Side-chain edits in a minibinder against a Coffea DNA helicase

The target was an ATP-dependent DNA helicase from Coffea, or possibly one domain of it. Its site consisted of an exposed strand edge flanked by helices and loops.

Target sequence: MGKSIADFHFVSDELSPGYTERLTKEIESKRNLVVPPDDLLLPQMLNSNQKLAYDLIIKACSSLEGQAFFVDDFGGTDKTFLYRALLATLRSQNHVALAVATFGIAASILPGVRTAHSRFKIPLDFSKTKSCQLSKQSSAAKLISESKLILWDEASMAKRDTIEAFDKLLKDLMDSDLPFGGKVIVFCGDFR

Starting 64-residue binder: MISLLYSIFRKLVKLLRSYGNDDSITIGRYEPDGDNPTFHFYLADPEIEAEVQALGKELLEEAQ

The predicted pose of the binder on its target:
Amino acid sequence: MGKSIADFHFVSDELSPGYTERLTKEIESKRNLVVPPDDLLLPQMLNSNQKLAYDLIIKACSSLEGQAFFVDDFGGTDKTFLYRALLATLRSQNHVALAVATFGIAASILPGVRTAHSRFKIPLDFSKTKSCQLSKQSSAAKLISESKLILWDEASMAKRDTIEAFDKLLKDLMDSDLPFGGKVIVFCGDFR
Amino acid sequence: MISLLYSIFRKLVKLLRSYGNDDSITIGRYEPDGDNPTFHFYLADPEIEAEVQALGKELLEEAQ
């Protein structure tokens, strides 16, 4: 008899004392991300184009209407300041703001960023299912539902099916027919 | 719908770059409104903004 997956993972955190506590702490750390102190200064340092985008998105986060924003930034440097300012502002107000990216490497510089496929459980193969594999009752789904803002970096490279699955997920989680369930979504990238 | 918005936004960004006005950030906002959805384009130069906004409206209407 070969070793089972459980045996192979016996030295893993799943079977050790405190595994449930570590998993709970990991989920809670994603919800309660620390705001970098220098990032709280960024809203005051934005140039005119960054400030225009910042003000529009922050105002939308205060409204009852969902809006989809598209942000084009050649080279990526200026949008990184915008994203950090948005995240810091909302998180400092004790709101949930999520950052995802289509590819994980580019997203590693943003606080708490994950890939969109990982965060939303988006199918990698749409031939079998069009639906995200995320339980509505999960802590991850509750975090997404509580979010005031979702930033999606590298969104210009996302497949149509990926964005449509995301829209369907948000409509389902929010019980709303509004685009993206009425959430403020910022699709960012190089759209040229 | 989202692929249409991407296509419109790409066309407008390409047009803006052809003017040589290569600001660091360009922002578009889609507002759904049942039969009359709108797409807003925001730039620091109001003359260029008005021209790009008019083209964006035309492209959205043609795709509807």

Every structure and binding outcome described here came from computation rather than experiment.

The binder's first strand paired with the target strand from Ala68 to Asp72. Its first helix lay across target Phe70 and Phe191, while side chains from its sheet met the target helix bearing Leu52 and Leu56. Each trial edited the best binder so far, called the reference.

In the first trial, arginine in place of Tyr6 was predicted to render the binder more potent than the starting design. On the first helix, tyrosine had rested against target Phe70 and Phe191 and hydrogen-bonded to the backbone of Ala155. Arginine kept these contacts and also bonded to the backbone of target Ala158, plausibly because its long side chain ends in several hydrogen-bond donors. The edit was kept.

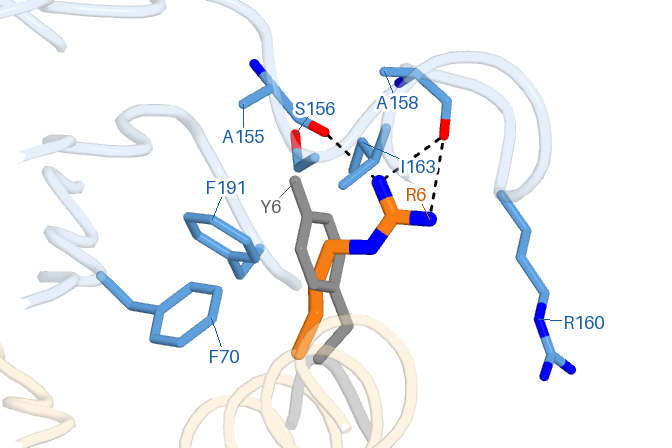
Arginine (orange) in place of Tyr6 (gray), with target residues in blue, including Phe70, Ala155, Ala158 and Phe191. Throughout, dashed lines are the polar contacts of just the one model drawn; only those that persist from model to model count as bonds in the text.

If tryptophan stood in place of Tyr42 and phenylalanine in place of Leu43, the binder was expected to bind worse. Tyr42, on the second strand, had leaned on target Leu52 and Leu56, whereas loop residue Leu43 had no consistent partner. The larger rings may have fitted poorly, but the variant could not be placed reliably, and it was dropped.

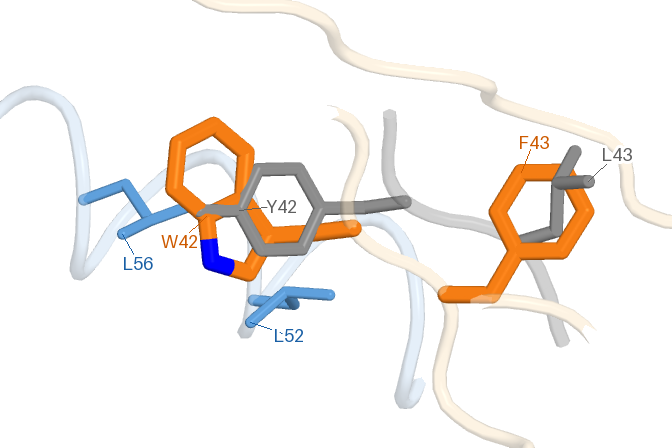
Tryptophan in place of Tyr42 and phenylalanine in place of Leu43, near target Leu52 and Leu56.

The variant with threonine in place of Ile2 and tyrosine in place of Arg10 was a weaker predicted binder than the reference. On the first helix, Ile2 had touched target Phe180 and Phe187, and Arg10 had bonded to the backbone of target Ser156 and Phe191. Losing either nonpolar surface or hydrogen bonds could have mattered, but no dependable complex emerged. Neither edit was retained.

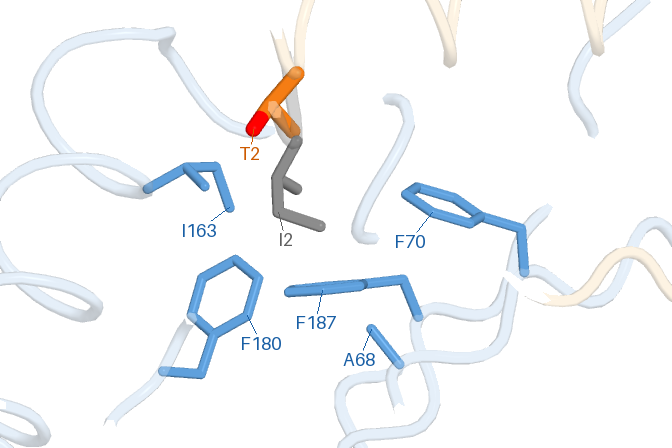
Threonine in place of Ile2, near target Ile163, Phe180 and Phe187.

Grafting in methionine in place of Ile25 and isoleucine in place of Thr26 improved the reference's modelled grip. Loop residue 25 still met target Gln50, Asp73 and Asp78, but now also reached Val71, Lys79 and Leu82 and made a backbone hydrogen bond to Asn49. Residue 26 kept its strand pairing with target Asp72. Flexible methionine appeared to fill the recess better, and isoleucine suits a strand, so either could have helped. Both were carried forward.

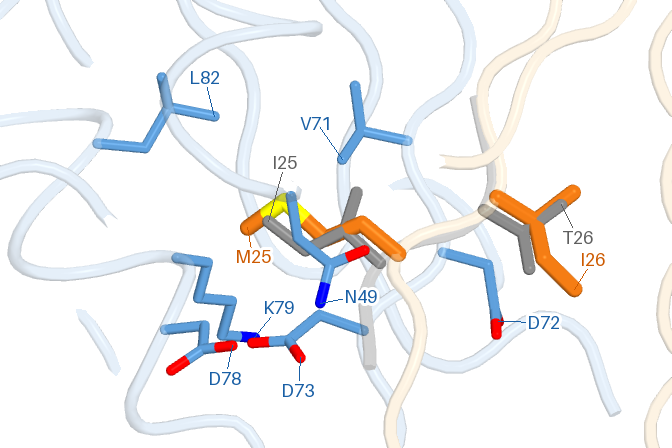
Methionine in place of Ile25 and isoleucine in place of Thr26, with target Asn49, Val71, Asp72 and Leu82.

Leucine in place of Phe9, with glutamine in place of Ala44, shifted predicted binding unfavorably. The helical Phe9 had spanned target Phe70, Val71, Asp72 and Phe191, but leucine reached only the phenylalanines. In the binder's loop, glutamine lost alanine's contacts with target Ser48 and Asn49. Either loss of packing might have been responsible, and the reference stood.

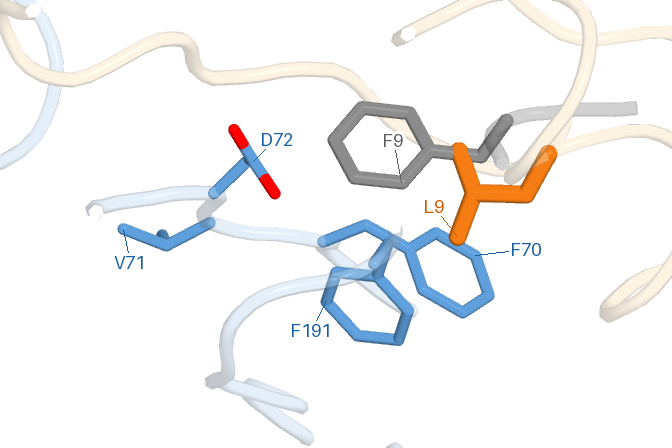
Leucine in place of Phe9, beside target Phe70, Val71, Asp72 and Phe191.

Arginine in place of Ile27 and tyrosine in place of Gly28 were predicted to render the binder far less potent. Ile27 had nestled against target Leu52 and Ala53, while Gly28 paired with the backbone of target Phe70. A charge and a bulky ring probably disrupted this closely fitted strand, although the variant's position was too uncertain to show it. Both edits were discarded.

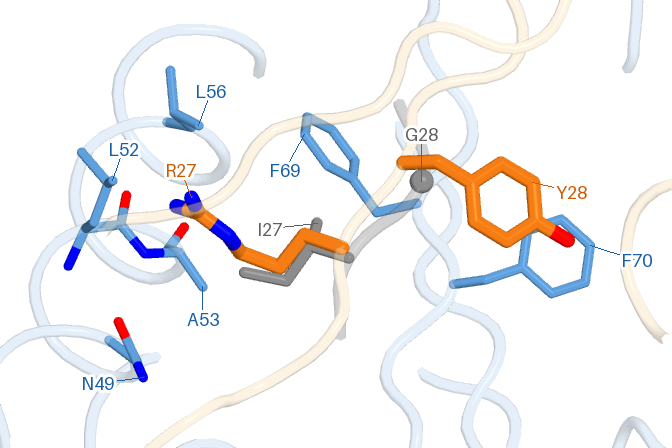
Arginine in place of Ile27 and tyrosine in place of Gly28, near target Leu52, Ala53 and Phe70.

If lysine stood in place of Arg10 and tryptophan in place of Tyr42, the binder was expected to bind far worse. Lysine kept the hydrogen bond to the backbone of target Ser156 but lost that to Phe191, perhaps because an amine cannot bridge as widely as a guanidinium group. Tryptophan still touched target Leu52 and Leu56, while binder Ala44 parted from target Ser48. These modest changes did not fully explain so large a decline. The pair was rejected.

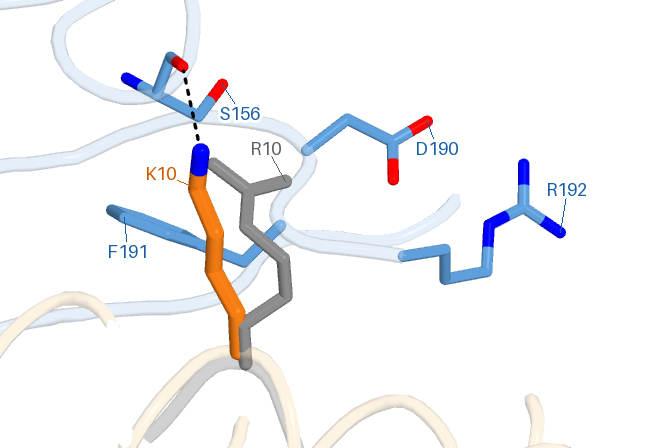
Lysine in place of Arg10, with target Ser156, Asp190, Phe191 and Arg192.

The variant with lysine in place of Arg10 and leucine in place of Tyr30 was a weaker computed binder than the reference. This time lysine made neither of arginine's bonds to the target backbone. Leucine preserved strand pairing with target Ala68 but fell short of Pro179, which the ring had touched. Suspicion again fell on lysine, though it had not been tested alone, and neither edit was kept.

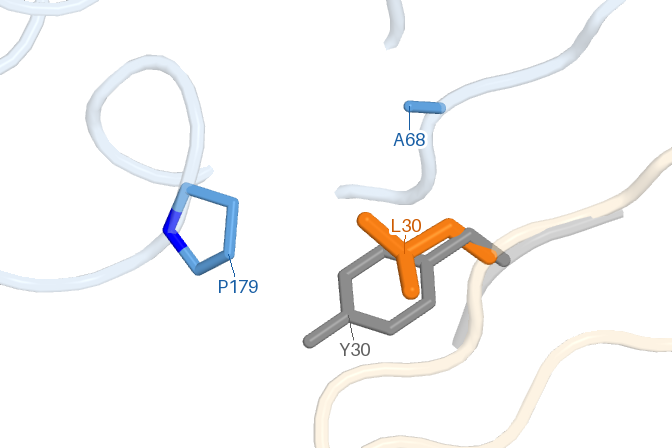
Leucine in place of Tyr30, beside target Ala68 and Pro179.

Introducing arginine in place of both Lys14 and Glu31 tightened the predicted grip. Helix residue 14 lay against target Arg192 before and after. Strand residue 31 stayed against target Gln67 and gained a salt bridge to Glu65. Reversing a charge near that acidic side chain offered a plausible explanation, although the edits were not separated. Both entered the reference.

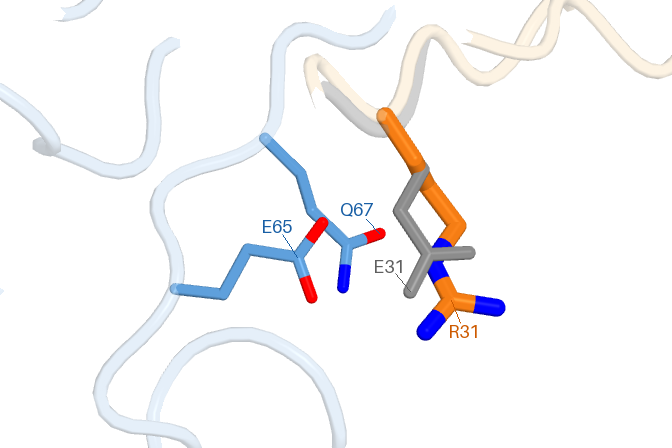
Arginine in place of Glu31, beside target Glu65 and Gln67.

Lysine in place of Ser3, with serine in place of Phe9, moved computed binding in an unfavorable direction. Residue 3 lost touch with target Arg160. Ser9 hydrogen-bonded to target Asp72 and the backbone of Arg192 but gave up Phe70 and Val71, and binder Arg6 also left target Phe70. The helix seemed to have shifted, with new polar bonds a poor exchange for aromatic packing. The reference was unchanged.

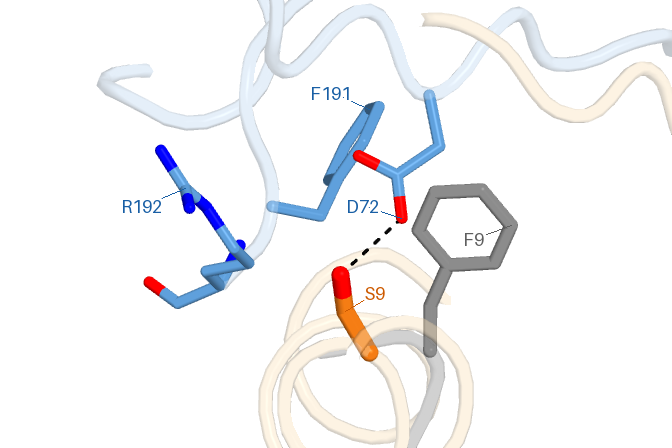
Serine in place of Phe9, with the old binder laid onto the new pose, near target Asp72, Phe191 and Arg192.

Glutamate in place of Ile26 and threonine in place of Ala44 were predicted to leave the binder far less potent. Ile26 had paired with the backbone of target Asp72, and Ala44 had touched target Ser48 and Asn49. Glutamate might have been repelled by the aspartate or weakened the strand, but without a trustworthy model of the complex neither edit could be blamed. Both were dropped.

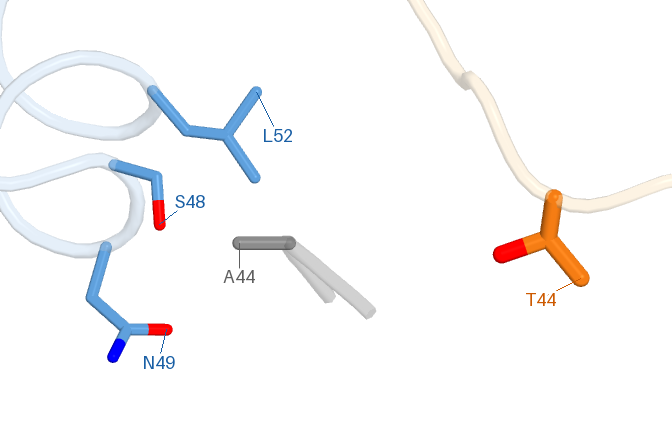
Threonine in place of Ala44, laid onto the earlier design's pose, near target Ser48, Asn49 and Leu52.

If tyrosine stood in place of Ile27 and valine in place of Gly28, the binder was expected to bind far worse. Tyrosine kept target Leu56 and reached Val71 but lost Leu52 and Ala53. Valine preserved the backbone pairing with target Phe70 and added packing there, while binder Met25 withdrew from target Asp73 and Asp78. Extra bulk on this strand apparently displaced its neighbors, and the variant was set aside.

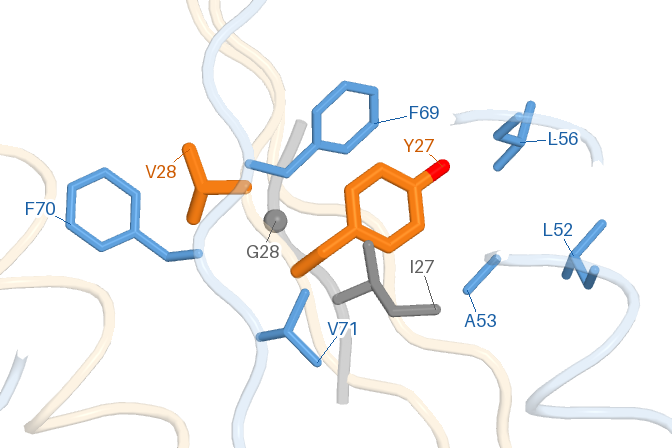
Tyrosine in place of Ile27 and valine in place of Gly28, with target Leu52, Ala53, Leu56 and Phe70.

The variant with glycine in place of Ser3 and tyrosine in place of Arg6 was, by prediction, about equivalent to the reference. Glycine only grazed target Arg160. Tyrosine lost the bond to the backbone of target Ala158 but added packing against Ala155, Ile163 and Phe187. Packing may have compensated for hydrogen bonding, suggesting that arginine's earlier advantage depended on its surroundings. Ser3 and Arg6 stayed.

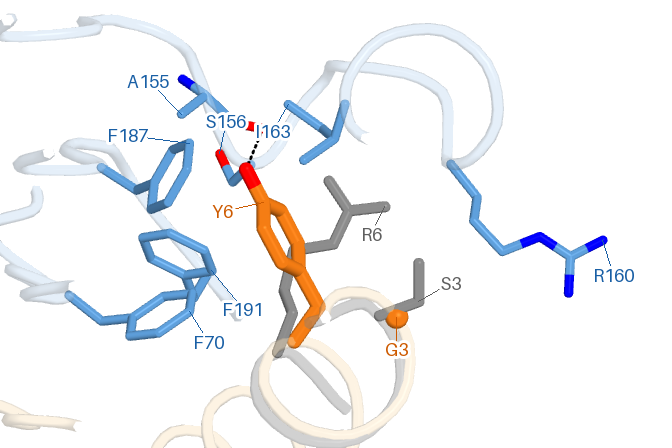
Tyrosine in place of Arg6 and glycine in place of Ser3, near target Ala155, Arg160, Ile163 and Phe187.

Grafting in arginine in place of Ile2 and lysine in place of Leu43 greatly loosened the modelled grip. Arg2 kept target Phe180 but lost Phe187 and approached the like charge of Lys171. Lys43 gained hydrogen bonds to target Ser48 and Asn49, yet binder Arg6 lost target Phe70, and binder Val13 lost target Phe191 and Arg192. A charge at a nonpolar patch may have unseated the helix, though lysine's share was unknown. Neither edit survived.

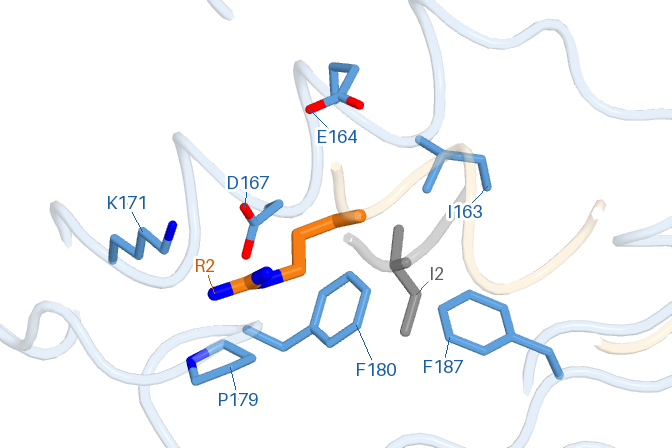
Arginine in place of Ile2, near target Asp167, Lys171, Phe180 and Phe187.

Threonine in place of Leu4, with alanine in place of binder Val52, shifted predicted binding favorably. These positions, on the first and second helices respectively, had no persistent contact with the target before or after, and binder Met25 even lost its backbone bond to target Asn49. The contacts did not explain the gain. Both edits were kept.

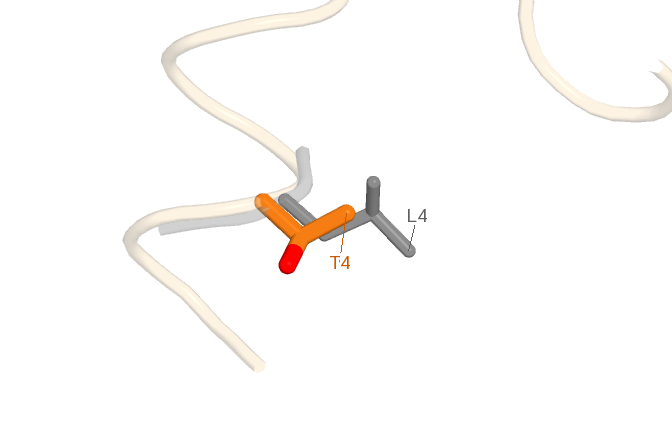
Threonine in place of Leu4, with no target residue close enough to be drawn.

Aspartate in place of His40 and valine in place of Ala44 were predicted to render the binder more potent. Residue 40, on the second strand, had no regular target partner in either form. Valine retained target Ser48 and Asn49 and also reached Leu52. Binder Met25 regained its bond to target Asn49, and binder Ile27 touched target Leu56. A somewhat larger nonpolar side chain may have filled a gap, though an indirect effect of aspartate remained possible. Both were carried forward.

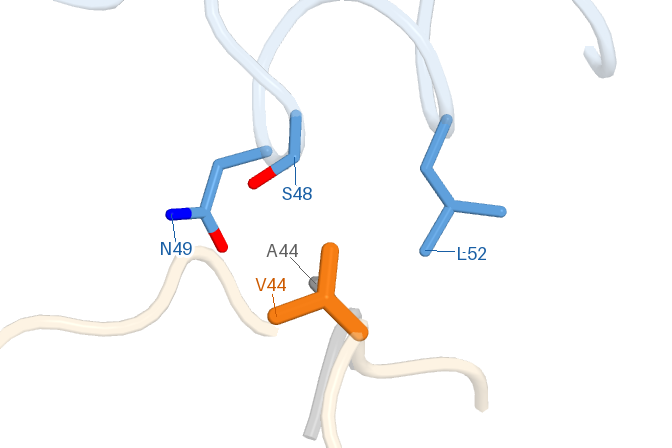
Valine in place of Ala44, beside target Ser48, Asn49 and Leu52.

If glutamate stood in place of Arg14 and leucine in place of Val44, the binder was expected to bind about equally well. Glutamate lay against target Arg192 as arginine had, without forming a salt bridge, and leucine met the same target residues as valine. Both positions seemed to allow some latitude, unless opposing effects cancelled. The reference was retained.

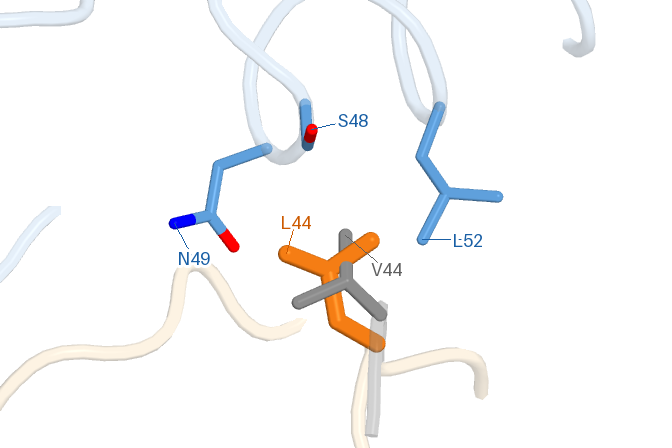
Leucine in place of Val44, beside target Ser48, Asn49 and Leu52.

The best design overall came from the sixteenth trial and was predicted to bind far better than the start, with a confidently modelled interface. Its accumulated edits were Thr4, Arg6, Arg14, Met25, Ile26, Arg31, Asp40, Val44 and Ala52.

Final binder sequence: MISTLRSIFRKLVRLLRSYGNDDSMIIGRYRPDGDNPTFDFYLVDPEIEAEAQALGKELLEEAQ

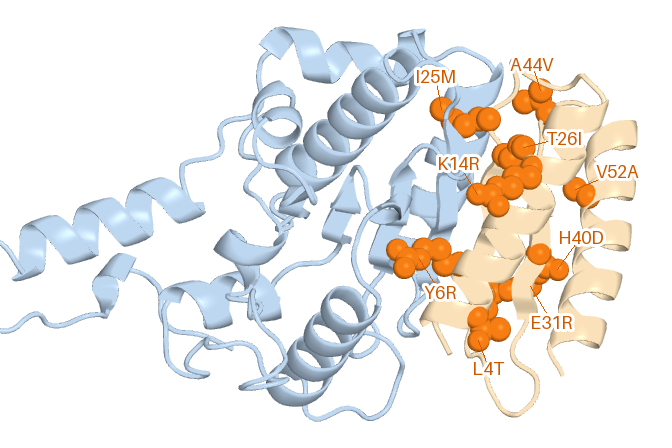
The whole final complex, with the target pale blue, the binder pale orange and side chains that differ from the start as orange spheres.

The predictions favored a binder strand paired along target Ala68, Phe70 and Asp72, with an aliphatic Ile27, a minimal Gly28 and an aromatic Tyr30. Beside it, they favored a long, flexible Met25 reaching target Leu82, Tyr42 against target Leu56, and valine or leucine at binder position 44 against target Leu52. Binder Arg31 belonged to a favorable pair, but its salt bridge was absent from the final model.

On the binder's helix, the predictions favored nonpolar Ile2 against target Phe180, aromatic Phe9 against target Phe70 and Phe191, and arginines at positions 6 and 10 bonding to the target backbone, with tyrosine a possible alternative at 6. Judged from paired edits, they disfavored polar or charged residues at binder position 2, smaller side chains at 9, replacement of Arg10, an acid at 26, added bulk at 27 and 28, and tryptophan at 42.